A stretch of exposed strand, a glycine-rich loop and the end of a helix posed a mixed chemical problem on this VRR-NUC domain-containing protein from Pseudomonadota. Backbone polar groups, nonpolar side chains and charges lay close together, and a binder covering them had to compensate for the water it displaced. Structures and outcomes alike were computed, with nothing measured in a laboratory.

The target sequence: MRCEDTPEVPNQSRRSKKSDIEAEEQVVVVDQFRVEYADVGYLLIHIPNGGSRKNRYEGWRLKRQGARKGVSDLLLPVARGGFHMLWIEFKARPPFDAPVTPHQAEWIRLMREQGCQAQVCLGVDAAMACLRTYMAMPPTVVMMPSER

The starting minibinder, 67 residues long: QPSLDDSVRFVRADAKVYPDGRVYAHLVLQDKETGIFRLYIFRARSKDELLSSVRPDVRRVFERALQ

This is the structural model for those sequences.
């Protein structure tokens, strides 16, 4: 009869579970936004983060094509509240949320400097609240200095 | 040329000076009657060019943003 101490595999399922939860919740956000805002729902898009890096040449190629660490997961290119657009760095609901990385924080800062709204959202409820608050603001009309 | 007259509420100004001296700036005003936000975008070759190109009330706002 096997004495069945399974080999210790570290808590791989927990790490996989956090990644799975985040991805599943992000789908819910996108689906729910499209239902609630049918006129612009298709404009909420996922920004691919360069995908899996299978080898050094693949990583180099993606970087040459403009892939960049830290770009937020979701973009809504709709102008509201004096902003050009909204960026959402999406994380799973607590306690399954991954920390915000320095690259992600830098992207948020850069987008705010460019006149975008950018926020970290932990879970579906926070992301939907962020989206609803943003969409409730009056439109932004973009003006050039020589125009009125 | 935007101005900070009684018809608008000042919301925000942002300005960035790049290493080569170029400036990218935003001014956001809200129309008091309609609630609509107006976002004015400025690009200039230098801080001095930006500040000389705007009305005095807007100039003061950008001087603060550039501190």
């Amino acid at each position: 009869m096997r004495c069945e101490d399974t080999p210790e595999v570290p808590n791989q399922s927990r790490r996989s579970k956090k990644s799975d939860i985040e991805a599943e919740e992000q789908v819910v956000v996108v689906d729910q936004f499209r239902v609630e805002y049918a006129d612009v729902g298709y404009l909420l898009i996922h920004i691919p983060n360069g995908g899996s890096r299978k080898n050094r040449y693949e990583g180099w190629r993606l970087k040459r094509q403009g892939a960049r660490k830290g770009v937020s997961d979701l973009l809504l290119p709709v102008a509201r509240g004096g902003f050009h657009m909204l960026w959402i760095e999406f994380k799973a609901r607590p306690p399954f949320d991954a920390p915000v990385t320095p690259h992600q924080a830098e992207w948020i800062r850069l987008m705010r400097e460019q006149g975008c709204q950018a926020q970290v959202c932990l879970g579906v409820d926070a992301a939907m609240a962020c989206l609803r608050t943003y969409m409730a603001m009056p439109p932004t009309v973009v003006m050039m200095p020589s125009e009125r | 040329q935007p101005s900070l007259d009684d018809s608008v509420r000042f919301v925000r100004a942002d300005a960035k000076v790049y290493p080569d001296g170029r400036v990218y700036a935003h001014l956001v005003l809200q129309d008091k009657e309609t609630g609509i936000f107006r976002l004015y975008i400025f690009r200039a070759r230098s801080k001095d060019e930006l500040l000389s190109s705007v009305r005095p009330d807007v100039r003061r706002v950008f001087e603060r943003a550039l501190q």

Each round mutated the binder and compared it with the reference, the best design up to that point. Below, residues numbered 80 or higher belong to the target, and all others to the binder.

Round 1 introduced I41V, and predicted binding was improved. On the binder's third strand, I41 had rested against target V142 and made a backbone hydrogen bond with M143. The smaller valine only grazed V142, M143 and P145, while binder H26 gained contact with target G115. A small shift in seating may have helped, but the contacts did not clearly explain the gain. I41V was carried forward.

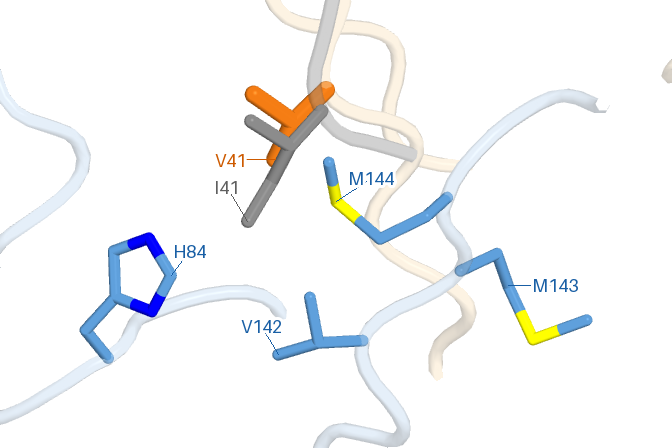
I41V near target V142 and M143, with the old side chain in gray, the new one in orange and target residues in blue. Only one of the repeated predictions is pictured each time, with dashes for its possible hydrogen bonds; the text follows the consensus of the predictions, so the two can differ.

In round 2, H26R ranked lower. The second-strand histidine had lain against target Q114 and G115, whereas arginine hydrogen-bonded to the backbone of E113 and Q114. Meanwhile, binder K16 lost its salt bridge to E113 and Y24 left Q114, losses that may have outweighed the new bonds.

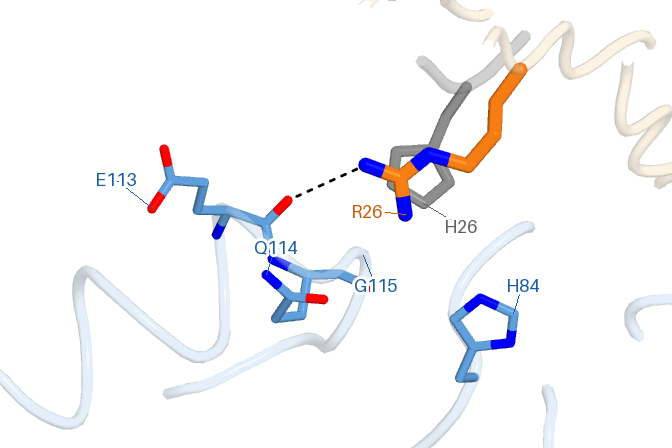
H26R beside target E113, Q114 and G115.

Round 3 paired F37L with L39Y and was predicted to diminish binding greatly. In the reference, F37 covered target G81, G82 and P138, L39 nestled against H84, T140 and V142, and both paired their backbones with the target strand. The variant could not be placed reliably. Disrupted packing along the third strand was a plausible cause, though neither mutation could be blamed alone.

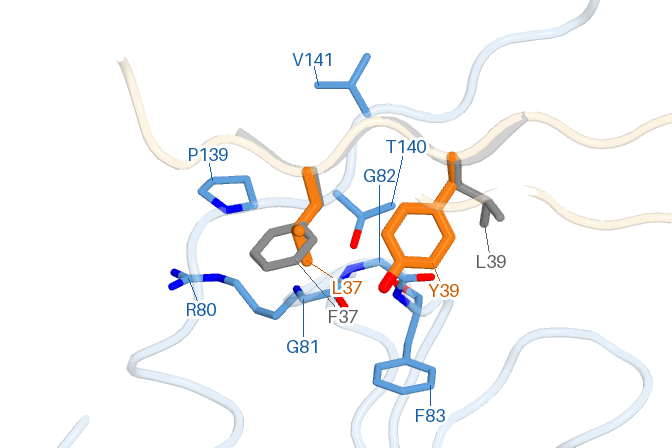
F37L and L39Y laid onto the earlier design's pose, near target G81, G82 and T140.

With R12Q and R43Y in round 4, predicted binding was much weaker. R12, on the first strand, had hydrogen-bonded to the backbone of target G82 and leaned on F83, while R43, on the third, had no consistent partner. That made R12Q the likelier cause, but the mutations were not separated and no dependable binding geometry emerged.

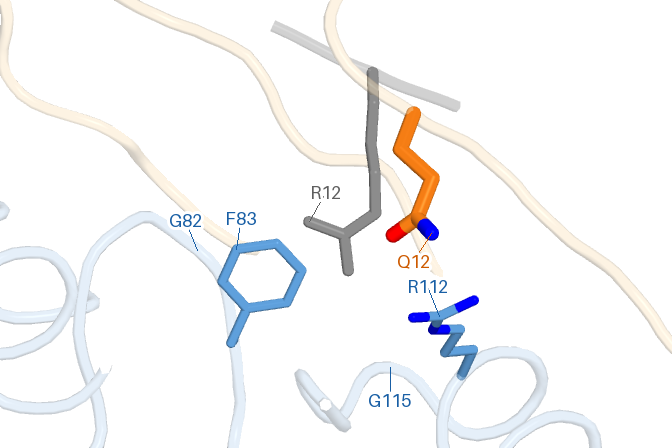
R12Q near target G82 and F83.

Round 5 made L39I, which was expected to be a weaker binder. Isoleucine kept leucine's packing partners and backbone bonds, and also reached target G82 and F83. Elsewhere F37 gained T140, but H26 lost G115 and I36 lost V141. Branching nearer the backbone may have nudged the sheet out of its preferred fit, so touching more residues brought no advantage.

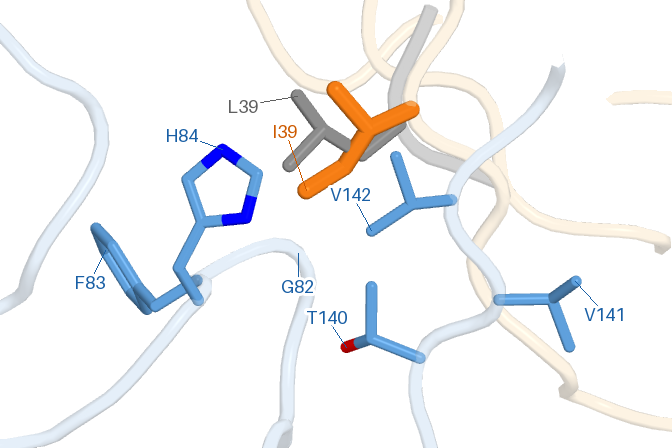
L39I among target G82, F83, H84, T140 and V142.

Round 6 tested K16G, and predicted binding was reduced. This first-strand lysine had lain against target E113 and formed a salt bridge with it, despite the like charge of R109 nearby. With glycine, the binder's placement became uncertain. Both the lost charge pair and glycine's low tendency to form strands could have contributed.

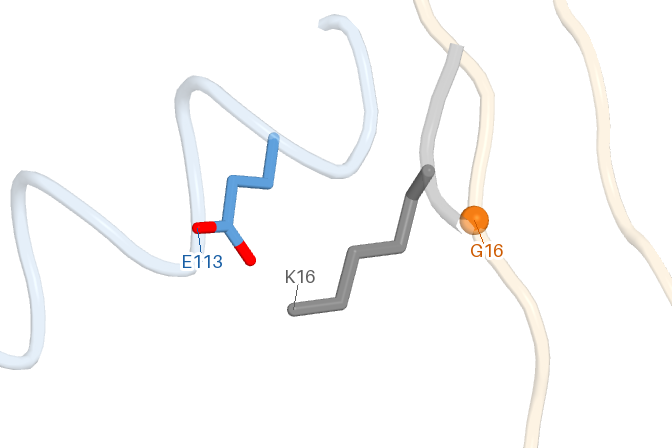
K16G opposite target E113.

R38H, in round 7, was predicted to boost binding. Arginine and histidine at this third-strand position both rested on target M143, so the contacts left the gain unexplained. A compact ring may simply have suited methionine better than a long, charged chain did. R38H joined I41V in the reference.

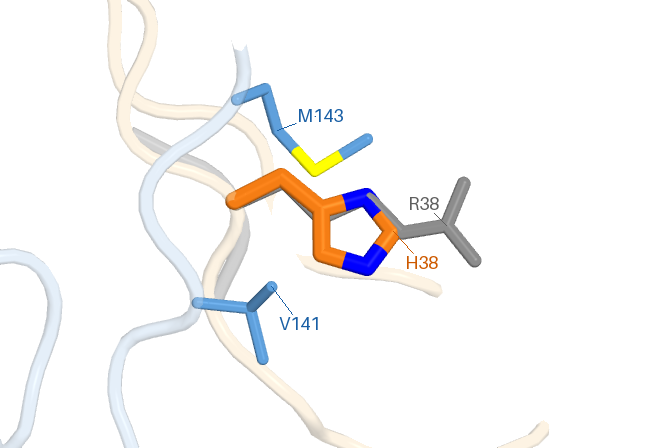
R38H beside target V141 and M143.

Round 8 applied H26R to this updated reference, and the variant ranked far lower. Histidine had touched target Q114 and G115 and bonded to the Q114 backbone. Arginine added a bond to the E113 backbone but left G115, while packing was lost between K16 and E113 and between Y24 and Q114. As in round 2, it appeared to unsettle its neighbors.

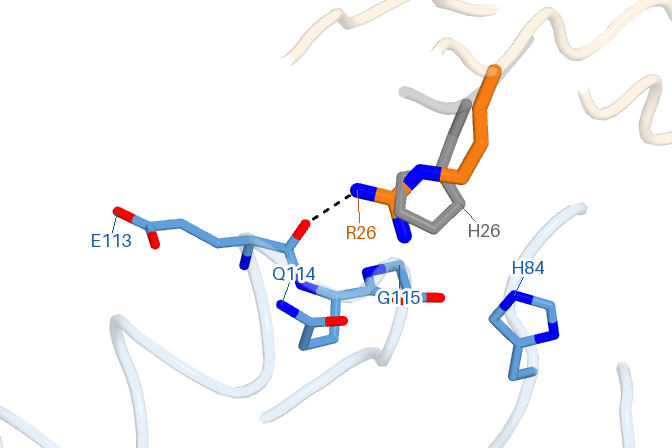
H26R with target H84, E113, Q114 and G115.

Round 9 combined R12Y and L39K, and predicted binding was sharply reduced. Tyrosine gave up arginine's hold on target G82 and F83. Lysine preserved the strand pairing and hydrogen-bonded to the backbone of G82 and G115, but lost V142, and H26 no longer packed against Q114 or G115. Placing a charge in leucine's snug site was probably costly, although its share of the loss was unknown.

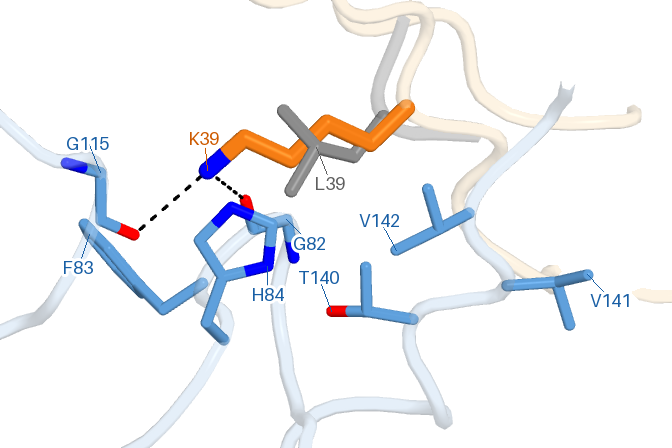
L39K among target G82, H84, G115, T140 and V142.

In round 10, D14F together with H26R made predicted binding much stronger. On the first strand, D14 had lacked a regular partner, whereas phenylalanine lay against target E113. R26 kept the G115 contact and bonded to the backbone of R112 and E113 in place of Q114. Binder R12 moved its hydrogen bond from G82 to G81, and Y24 and F42 lost contact with Q114 and P145, respectively.

H26R alone had ranked far lower on this same reference, so D14F made the difference when arginine was present. The ring may have helped steer arginine toward the helix end, where exposed carbonyls generally welcome a positive donor. Removing an acid near E113 may also have helped. D14F was never tested alone, so cooperation remained an inference. Both mutations were carried forward.

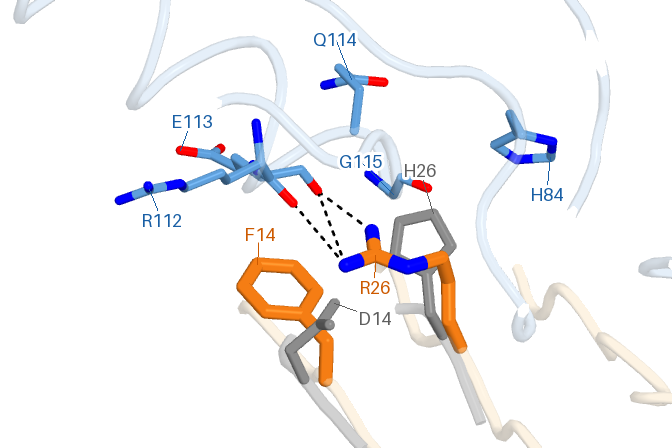
D14F and H26R beside target R112, E113, Q114 and G115.

Round 11 brought Q30E, which was predicted to diminish binding. The second-strand glutamine had only brushed target P138, and glutamate made no lasting contact. So faint a contact explained little, though a charge near a nonpolar proline may have been unfavorable.

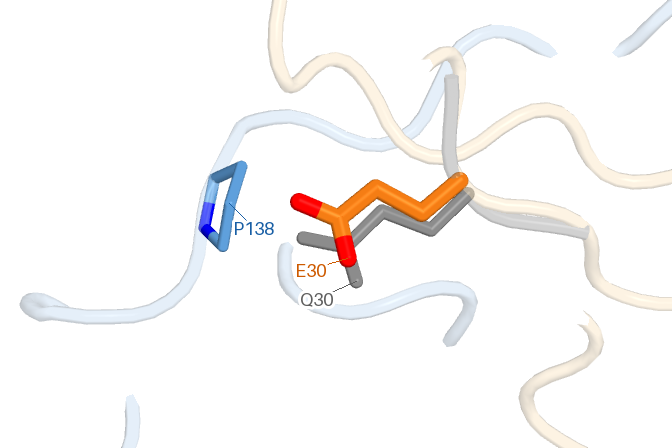
Q30E near target P138.

R26S, in round 12, was expected to be a far weaker binder. Serine kept neither arginine's bonds to the backbone of target R112 and E113 nor its G115 contact, presumably for lack of reach. R12 also lost its bond to G81, and K16 its packing against E113. New contacts from binder H38, V41 and F42 evidently did not compensate.

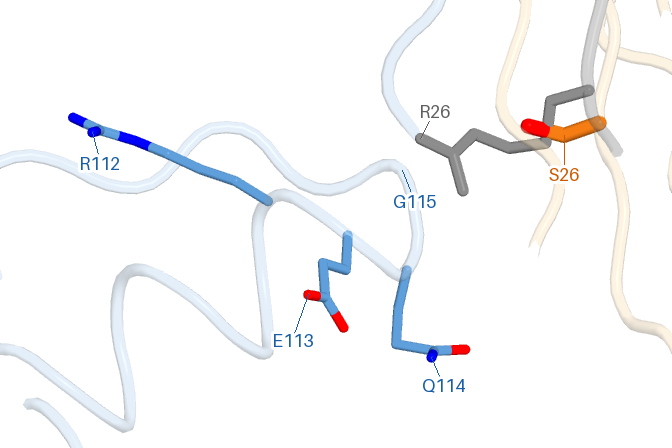
R26S facing target R112, E113 and G115.

Round 13 tried R26N, and predicted binding was greatly reduced. Asparagine merely skimmed target E113, Q114 and G115, and K16 again stopped packing against E113, although R12 gained a bond to G82. An amide can donate hydrogen bonds, so the result suggested that arginine's length or charge mattered too.

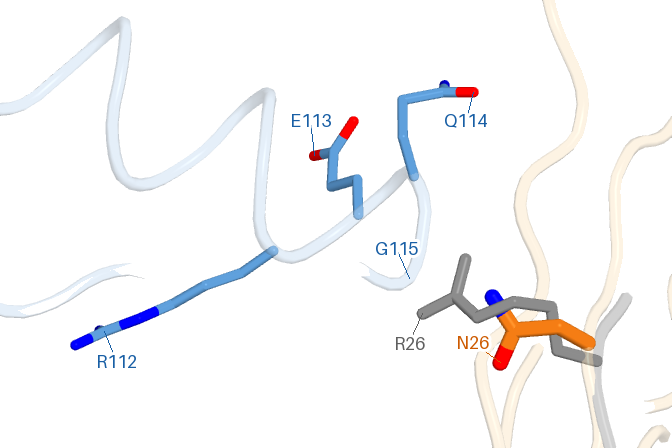
R26N facing target E113, Q114 and G115.

The round 14 pair, F14W and H38Y, ranked much lower. Tryptophan still lay on target E113, and tyrosine kept M143 while adding V141. However, R26 lost its bond to the R112 backbone and settled against Q114, and K16 lost its packing on E113. The larger ring at position 14 might have crowded these neighbors, but an effect of H38Y could not be excluded.

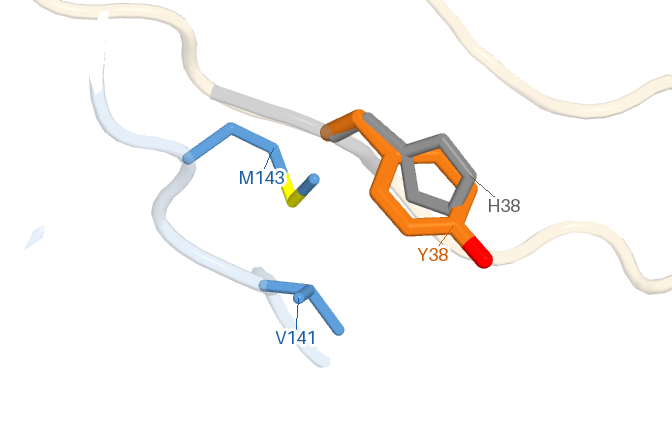
H38Y beside target V141 and M143.

Round 15 joined K16Q with I36R, leaving predicted binding far weaker. K16 had formed the salt bridge with target E113, and I36, on the third strand, had touched V141. The variant found no trustworthy docking arrangement. Neutralizing a charge pair and putting a charge beside a nonpolar patch were both plausible costs, and the first echoed round 6.

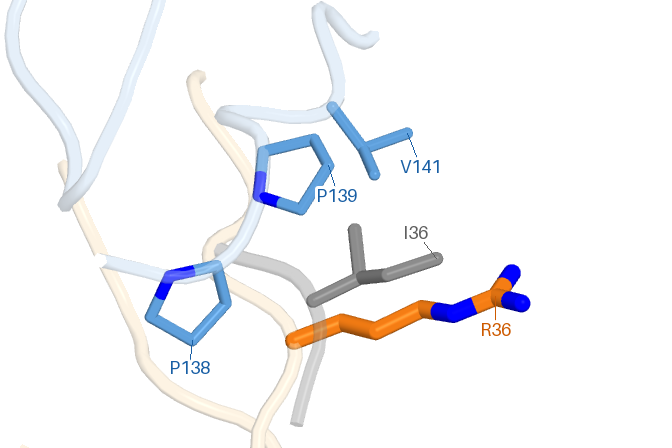
I36R near target P138, P139 and V141.

In round 16, L39H was predicted to diminish binding severely. Leucine had fitted among target H84, T140 and V142, while histidine left the complex without a well-defined structure. Taken with L39I, this suggested that the site favored leucine's particular shape as well as its nonpolar character.

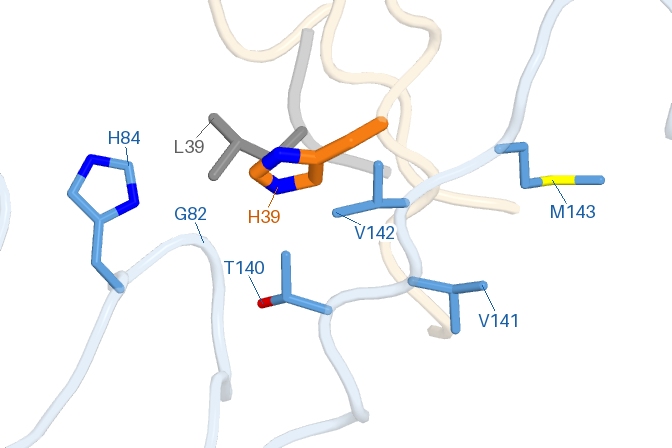
L39H among target H84, T140 and V142.

With I36V and F37V in round 17, predicted binding was weaker. V36 barely reached target P139 and V141. V37 retained the backbone pairing, G81 and P138, but exchanged G82 for T140, which L39 no longer touched. Y24 gained a bond to the Q114 backbone. Smaller side chains probably covered this surface less well, since glycines leave room for a flat ring, but the two effects were not separated.

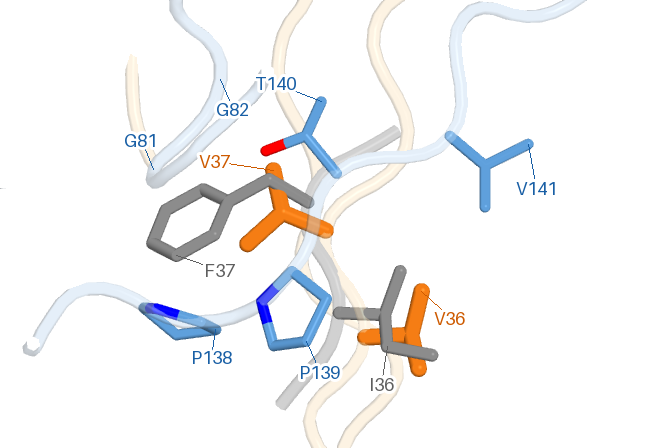
I36V and F37V near target G81, G82, P138 and V141.

Round 18 combined F37L and L39H, giving what was expected to be a much weaker binder. No credible pose remained to compare with the reference, where these residues gripped the target's glycine loop and strand. L39H alone had already caused a large drop, so the round revealed little about F37L.

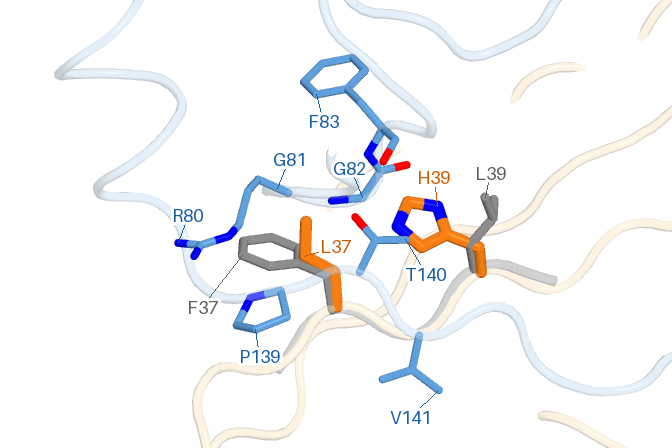
F37L and L39H laid onto the earlier design's pose, near target G81, G82, T140 and V141.

In round 19, R12E and V41P left predicted binding essentially unchanged. Glutamate lost arginine's contacts with target G81 and F83. Proline sat against V142, where valine had only grazed P145, while L39 lost V142 and V28 lost G82. The mutations may have offset each other, or each may have mattered little here. Neither was kept.

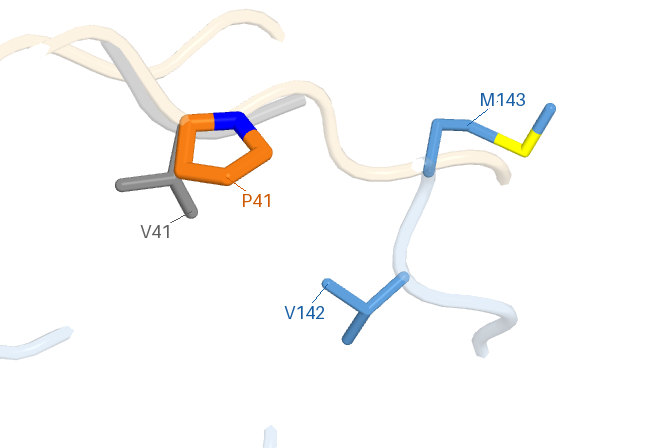
V41P beside target V142 and M143.

The best design overall was the one from round 10, carrying D14F, H26R, R38H and I41V. It ranked far higher than the starting binder, and its interface was predicted with confidence.

Its sequence: QPSLDDSVRFVRAFAKVYPDGRVYARLVLQDKETGIFHLYVFRARSKDELLSSVRPDVRRVFERALQ

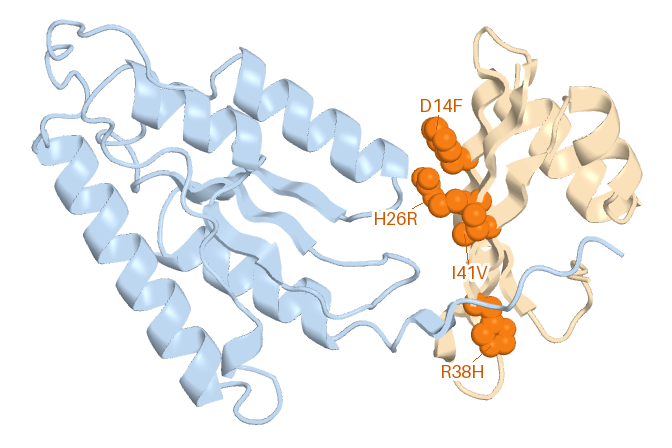
The final complex, with the target in pale blue, the binder in pale orange and the side chains changed by D14F, H26R, R38H and I41V as orange spheres.

The predictions favored a binder whose third strand paired with target P139, V141 and M143 through the backbone of positions 37 and 39. Leucine was preferred at 39, against target H84, T140 and V142, and phenylalanine at 37 covered the glycine loop, although its replacements were only tested in pairs. Around them, I36 lay on target V141, V28 on G82, and H38 and Y40 on M143. Histidine outranked arginine at 38, and valine outranked isoleucine at 41.

At the target's helix end, the predictions favored a set of binder side chains: phenylalanine at 14 against E113, lysine at 16 for the salt bridge, and arginine at 26 reaching the backbone of R112 and E113. R12 contacted the target loop, but the evidence that it was needed was mixed. The choices to avoid were polar, charged or beta-branched residues at 39, short polar residues at 26, glycine at 16, glutamate at 30, shrinking 36 and 37 together, enlarging 14 and 38 together, and arginine at 26 without phenylalanine at 14.